Changes to a minibinder against serine acetyltransferase, trial by trial

The surface that this binder covers is broad, greasy and rich in aromatic rings, with a few polar and charged groups around it. It belongs to serine acetyltransferase from Chlorobium limicola, an enzyme that helps bacteria make cysteine; the chain used here may be only one domain of it. Every structure and every binding effect below is a model's estimate, and nothing was measured at the bench.

Target sequence: MNHFADIRHDLETYDGQWGCQGFWVMIVYRFGRWRYTIKSPILRKPFSLIYKLLYKTVQILTGIELPCEVPVGKNFRIDHFGDIIISGYARFGDNCIIRNGVTVGLKNIEEKAAPSIGNNVNIGTGAKLLGNITIGDNVDIGANAVVITSIPDNSLAVGIPAKIIPKKTPATT
Starting binder sequence: SKERQKIMLFIVQLEFKLMKFMLEFLKDFVKKAKNSGDPSDDEKKELDKILASLDDLEEIFEDMMDEVEKKLQ

On the target, the greasy patch includes Phe4, Ile7, Trp18, Trp24, Ile27, Phe31, Trp34, Leu43, Pro46, Phe47, Ile50 and Leu54. Arg8 adds a positive charge. The binder is a 73-residue minibinder that lays two helices on this patch. In helix 1, residues from Met8 to Val30 run from the target's Trp18 and Trp24 towards Leu43 and Phe47. In helix 2, Glu46 hydrogen-bonds to the backbone of the target's Lys39 and Ser40, Leu54 and Leu57 sit over Trp34 and Phe4, and Asp63 forms a salt bridge with Arg8. The starting design is the first parent. A variant becomes the new parent only if it is predicted to bind better.

1. Does changing methionine 19 to glycine impair the binder's predicted hold on the target? No; predicted binding is left about intact, and the parent stays as it is. Met19 lies in helix 1, where it touches the target's Ile27 and Leu54. Glycine has no side chain, so both contacts vanish. Around it, binder Glu15 gains a hydrogen bond to Trp24 and Ile50 reaches Trp34, while Met8 and Ile11 let go of Trp24 and Leu9 lets go of Trp18. These gains may offset the losses, though the contacts alone don't settle it.

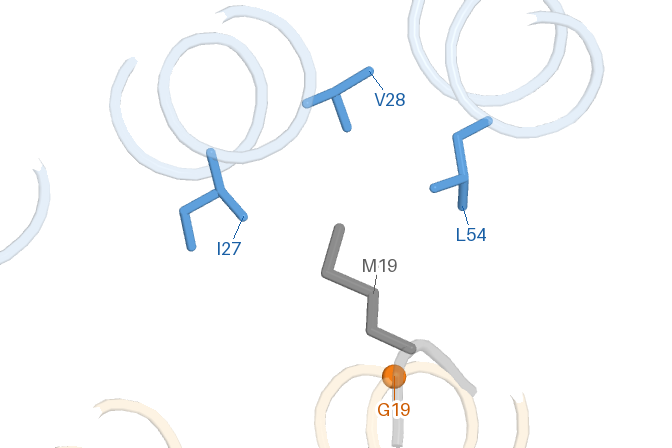
Close-up of methionine 19 to glycine, with the old side chain in gray, the new residue in orange and the target's Ile27, Val28 and Leu54 in blue. These views use one predicted model apiece and draw its polar contacts as dashes; the description keeps to bonds found in a majority of the models.

2. True or false: changing phenylalanine 29 to tryptophan, together with lysine 71 to glutamate, strengthens predicted binding to the target? True; binding is predicted to improve, and this variant becomes the parent. Phe29, in helix 1, rests on the target's Leu43 and Pro46. Trp29 keeps both and adds Phe47, as a larger aromatic surface plausibly would. Residue 71, near the end of helix 2, goes from resting on Trp18 as lysine to only grazing it as glutamate. The two changes are tested together, so neither can claim the gain.

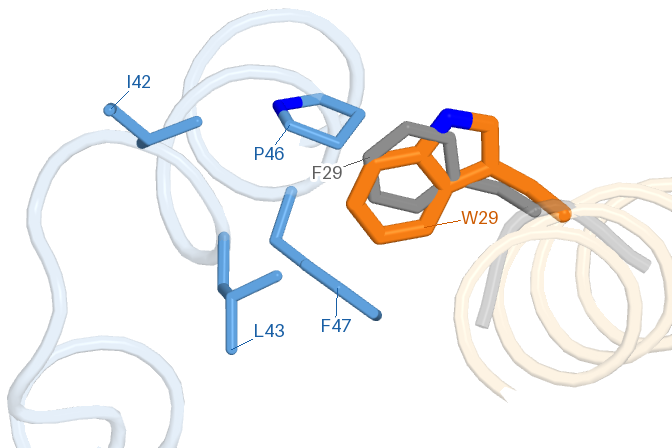
Close-up of phenylalanine 29 to tryptophan, with the target's Ile42, Leu43, Pro46 and Phe47.

3. Does the variant with leucine 26 to phenylalanine and isoleucine 60 to valine hold on to the target more tightly? Seemingly not; its grip is predicted to loosen, and the parent is kept. Leu26, in helix 1, touches the target's Phe31, Phe47 and Ile50; Phe26 gives up Phe31 and picks up Pro46. In helix 2, Ile60 lies against Phe4 and Arg8, whereas Val60 meets Ile7 and Arg8. One side chain grows and the other shrinks, so a poorer fit is a fair guess, but the trial cannot say which change matters more.

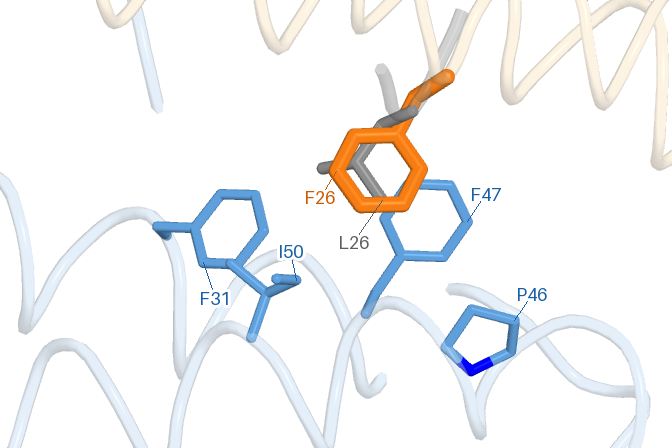
Close-up of leucine 26 to phenylalanine, with the target's Phe31, Pro46, Phe47 and Ile50.

4. Would ordering serine 53 to aspartate give me a better binder than the one I have now? Yes, a better binder, if the prediction holds, and it becomes the parent. Residue 53 is in helix 2, beside the target's Trp34. Serine already touches that ring and hydrogen-bonds to it, and aspartate does the same. Elsewhere, Met8, Ile11 and Val12 regain contact with Trp24, while Glu15 loses its hydrogen bond there. The contacts at position 53 itself don't explain the gain.

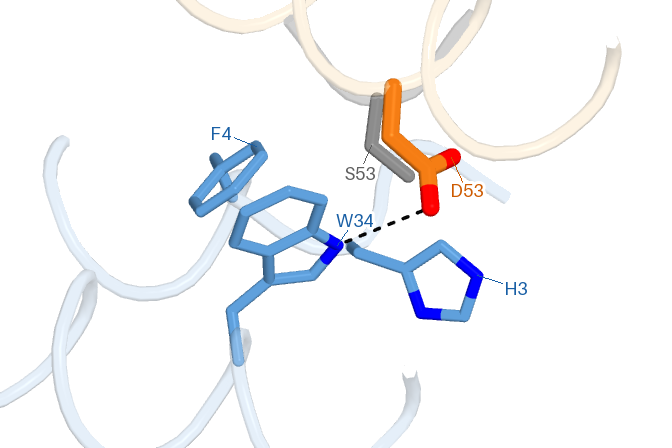
Close-up of serine 53 to aspartate, with the target's His3, Phe4 and Trp34.

5. Does changing glutamate 15 to tyrosine and methionine 64 to phenylalanine impair predicted binding? No, it is predicted to improve binding, and the pair is carried forward in a new parent. In helix 1, Glu15 only rests on the target's Trp24; Tyr15 also covers Ile27, and its side chain hydrogen-bonds to the backbone of Trp24. In helix 2, Met64 touches Ile7, Arg8, Trp18 and Phe23, and Phe64 keeps all four while adding Leu11. Aromatic rings probably suit this greasy, ring-rich surface. The trial doesn't divide the credit between them.

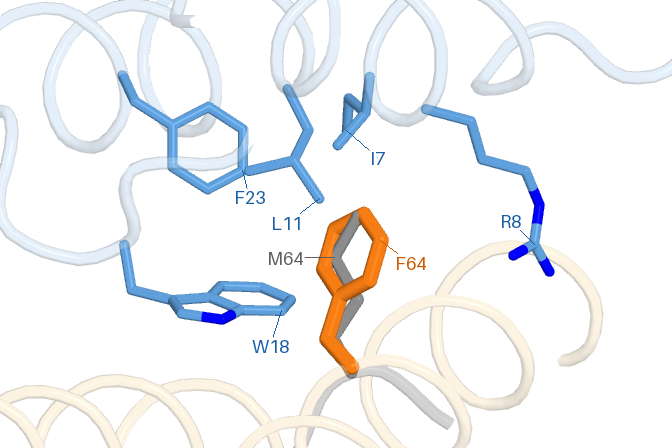
Close-up of methionine 64 to phenylalanine, with the target's Ile7, Arg8, Leu11, Trp18 and Phe23.

6. True or false: changing methionine 65 to lysine and glutamate 67 to arginine strengthens predicted binding? False; binding is predicted to get far weaker, so the parent stands. Residue 65, in helix 2, has no steady contact with the target before or after. Residue 67 lies on Trp18 in both forms, but arginine brings a positive charge close to the target's Arg8. That repulsion may contribute to the loss. Met8, Leu9 and Val12 in helix 1 also lose their contacts with Gly19 or Trp18. Since the changes come as a pair, the share of each is unknown.

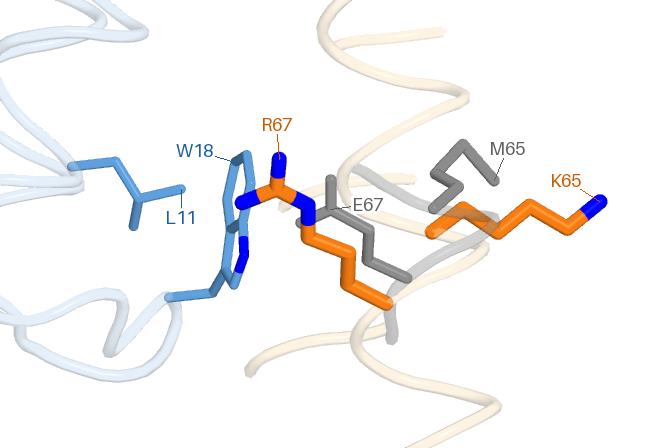
Close-up of glutamate 67 to arginine and methionine 65 to lysine, with the target's Leu11 and Trp18.

7. Does the variant with lysine 32 to arginine and aspartate 56 to asparagine hold on to the target more tightly? Seemingly not; its predicted grip stays similar, and the parent is unchanged. Residue 32, at the end of helix 1, has no steady contact with the target either way, and its positive charge is kept. In helix 2, Asp56 rests on the target's Asn2, while Asn56 only brushes Asn2 and Phe4. The small effect suggests that this contact at the rim counts for little.

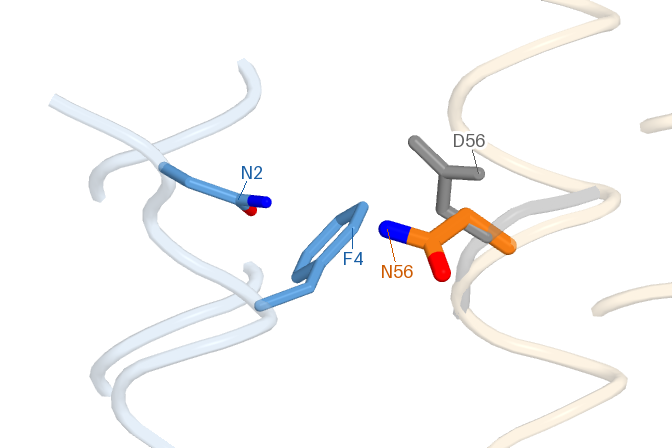
Close-up of aspartate 56 to asparagine, with the target's Asn2 and Phe4.

8. Would ordering glutamine 13 to tyrosine with alanine 52 to valine give me a better binder than the parent? No, an equivalent binder, as far as the model can tell, so the parent remains. Residue 13 is in helix 1 and residue 52 in helix 2. Neither has a steady contact with the target, before or after the change. Added bulk that never meets the target would be expected to do little for binding, which fits the result.

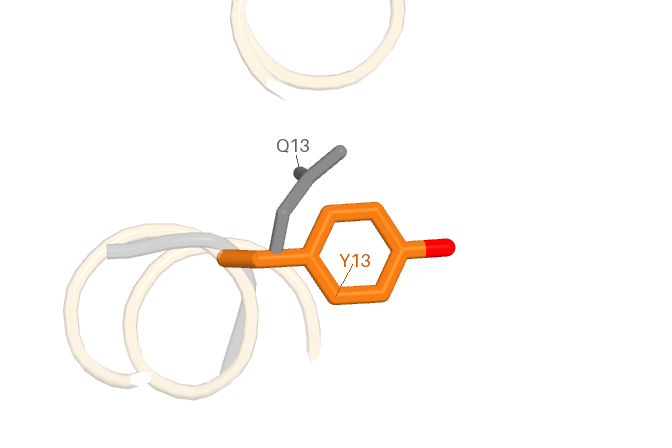
Close-up of glutamine 13 to tyrosine, where no target residue is close enough to be drawn.

9. Does changing phenylalanine 61 to methionine impair predicted binding? No; binding is predicted to be about as good as before, and the parent is kept. Residue 61 is in helix 2 and lies on the target's Ile27 in both forms. Methionine, like phenylalanine, is large and greasy, which probably explains why the swap is tolerated. Nearby, Tyr15 trades its contact with Ile27 for one with the target's Val58.

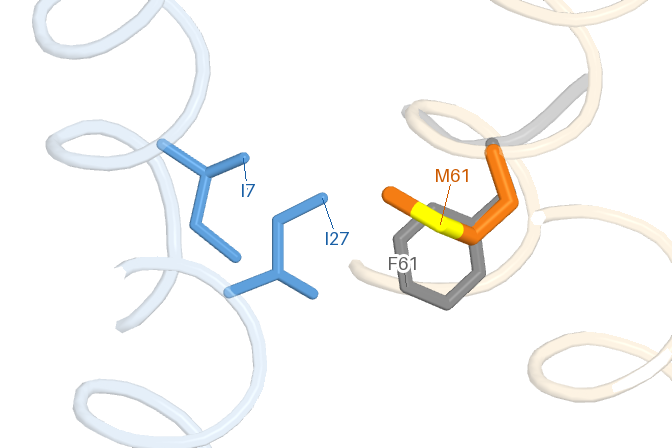
Close-up of phenylalanine 61 to methionine, with the target's Ile7 and Ile27.

10. True or false: changing leucine 26 to isoleucine and phenylalanine 61 to tyrosine strengthens predicted binding? False; predicted binding becomes far weaker, and the parent stays. Leu26 touches the target's Phe31, Phe47 and Ile50; Ile26 keeps Phe47, gains Pro46 and loses the other two. Phe61 covers Ile27, but Tyr61 has no steady contact, perhaps because its polar hydroxyl suits a greasy neighbor less well. In helix 1, Met8, Leu9 and Val12 also lose Gly19 or Trp18. The damage can't be assigned to one change.

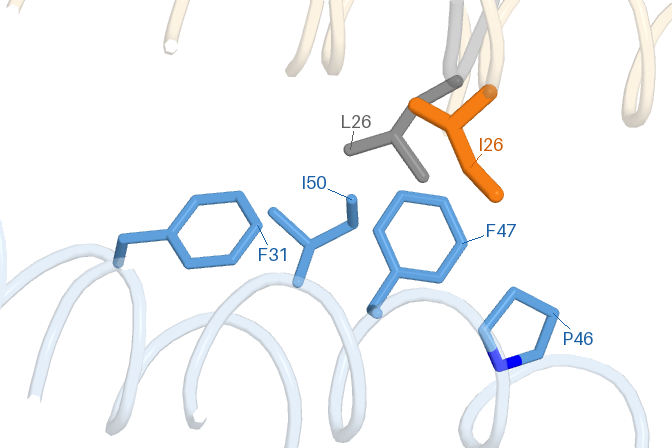
Close-up of leucine 26 to isoleucine, with the target's Phe31, Pro46, Phe47 and Ile50.

11. Does the variant with lysine 49 to glutamate and aspartate 53 to alanine hold on more tightly? Seemingly not; its predicted grip stays similar, and the parent is retained. In helix 2, Lys49 just grazes the target's His3 and Thr37, and Glu49 loses even that. Asp53 hydrogen-bonds to Trp34 and rests on it; Ala53 loses the hydrogen bond but still touches Trp34, and now His3 too. Asp56 also gains hydrogen bonds to His3, which may help make up the difference.

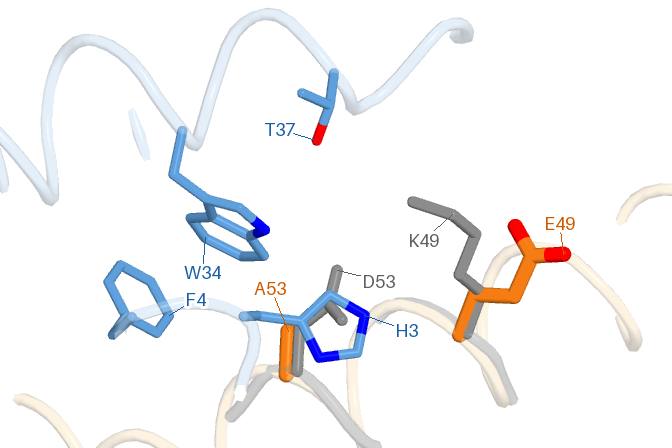
Close-up of aspartate 53 to alanine and lysine 49 to glutamate, with the target's His3, Phe4, Trp34 and Thr37.

12. Would ordering aspartate 53 to asparagine give me a better binder than the parent? No, an equivalent binder by prediction, so the parent holds its place. Asn53 removes the negative charge and the hydrogen bond to the target's Trp34, yet still rests on that ring. Taken with the alanine variant, this suggests that contact with Trp34 matters more here than the charge or the hydrogen bond.

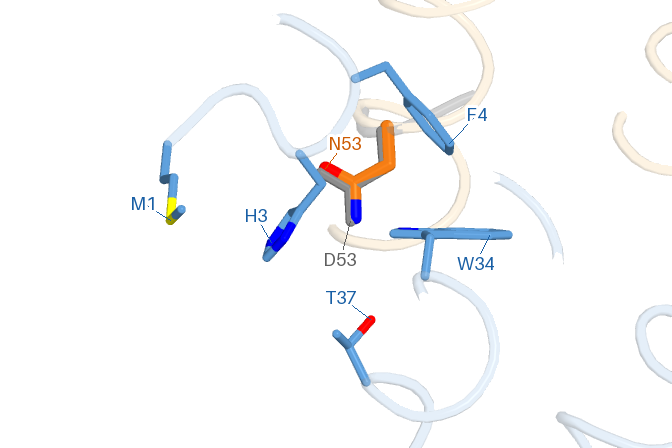
Close-up of aspartate 53 to asparagine, with the target's Met1, His3, Phe4, Trp34 and Thr37.

13. Does changing leucine 57 to tryptophan impair predicted binding? Yes, binding is predicted to be impaired, and the parent stays. Leu57, in helix 2, touches only the target's Phe4. Trp57 touches Phe4, Ile7, Arg30, Phe31 and Trp34, so local contact grows. Elsewhere, though, Tyr15 loses Ile27, Ile50 loses Trp34 and Asp56 loses Asn2. The larger side chain may disturb its neighbors more than its own contacts repay.

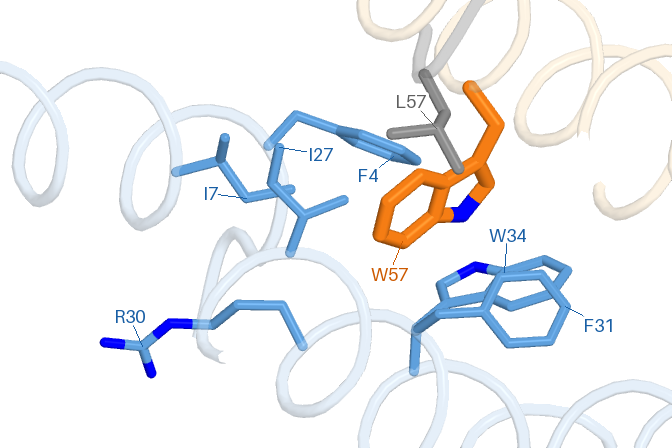
Close-up of leucine 57 to tryptophan, with the target's Phe4, Ile7, Ile27, Arg30, Phe31 and Trp34.

14. True or false: changing methionine 8 to alanine and leucine 57 to tyrosine strengthens predicted binding? False; binding is predicted to get weaker, and the parent is kept. Met8, near the start of helix 1, touches the target's Gly19, which the short Ala8 doesn't reach. Tyr57 touches Phe4, Ile7 and Phe31, and its side chain hydrogen-bonds to the backbone of Phe31. Even so, Leu9 loses Trp18, Tyr15 loses Ile27 and Ile50 loses Trp34. Bulk at 57 may again be costly, but the loss of Met8 clouds the reading.

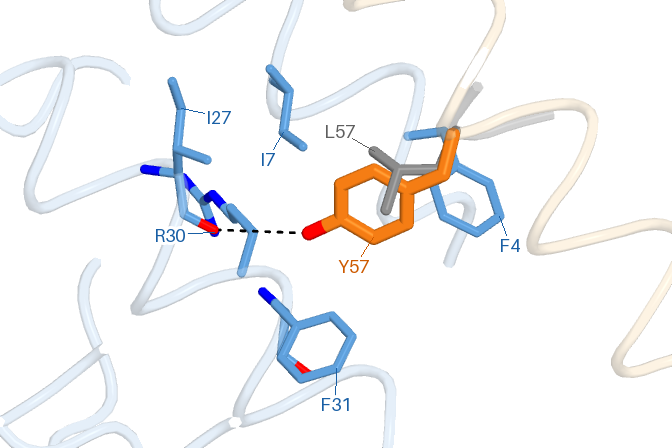
Close-up of leucine 57 to tyrosine, with the target's Phe4, Ile7, Ile27, Arg30 and Phe31.

15. Does the variant with leucine 9 to phenylalanine and leucine 54 to phenylalanine hold on to the target more tightly? Seemingly not; its grip is predicted to loosen greatly, and the parent stands. In helix 1, Leu9 rests on the target's Trp18, but Phe9 has no steady contact. In helix 2, Leu54 touches Trp34 and Phe47, and Phe54 adds Phe4 and Phe31. The bulkier ring may no longer fit at position 9, though the pair leaves the cause open.

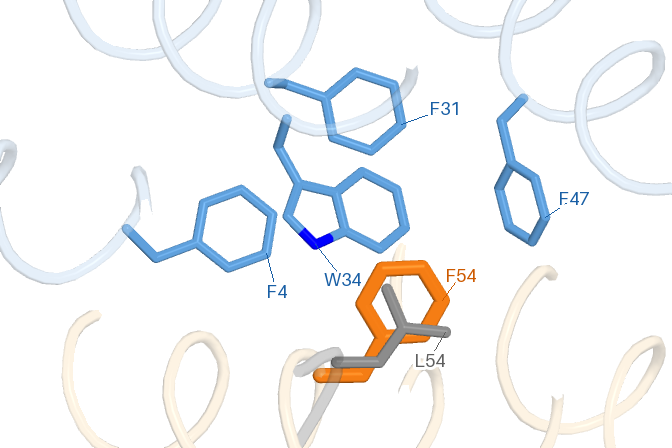
Close-up of leucine 54 to phenylalanine, with the target's Phe4, Phe31, Trp34 and Phe47.

The best design is therefore the parent that emerges from trial 5. It differs from the start by Tyr15, Trp29, Asp53, Phe64 and Glu71, and is predicted to bind far better than the start.

Final binder sequence: SKERQKIMLFIVQLYFKLMKFMLEFLKDWVKKAKNSGDPSDDEKKELDKILADLDDLEEIFEDFMDEVEKELQ

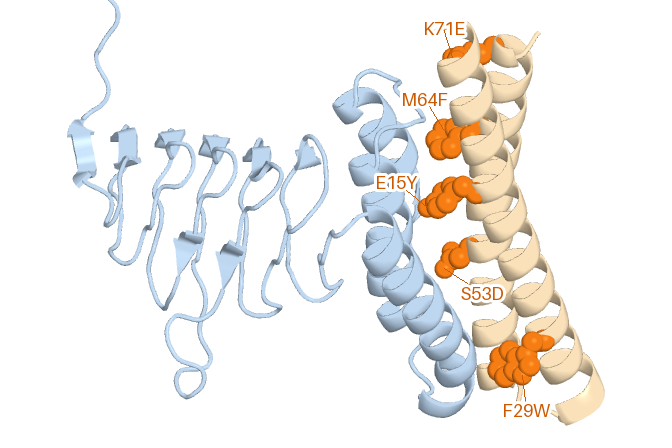
The whole final complex, with the target in pale blue, the binder in pale orange and the side chains that differ from the start as orange spheres.

What does this target want from a binder? The predictions favor two helices that present a greasy face, with aromatic rings at chosen places. Tryptophan at 29, over Leu43, Pro46 and Phe47, and phenylalanine at 64, between Arg8, Trp18 and Phe23, both belong to winning pairs, as does tyrosine at 15, beside Trp24 and Ile27. None of the three is proven alone.

More bulk isn't always better. Leucine is favored at 57, where tryptophan alone is predicted to weaken binding and tyrosine does so alongside a second change. Leucine also looks the safer choice at 9, 26 and 54, although every replacement there is tested in a pair. Position 61 accepts phenylalanine or methionine over Ile27; tyrosine appears only in a losing pair.

Position 53 should touch Trp34. Aspartate is predicted to beat serine, but asparagine does about as well, and so does alanine in a paired trial. Position 19 tolerates even glycine in the starting design, and the changes tried at 13, 32, 52 and 56 matter little.

Near Arg8, the predictions favor acidic side chains such as Asp63, and advise caution with added positive charge, since arginine at 67 comes in a pair that does far worse. Glu46, which hydrogen-bonds to the backbone of Lys39 and Ser40, is never varied, so keeping it is prudent rather than proven.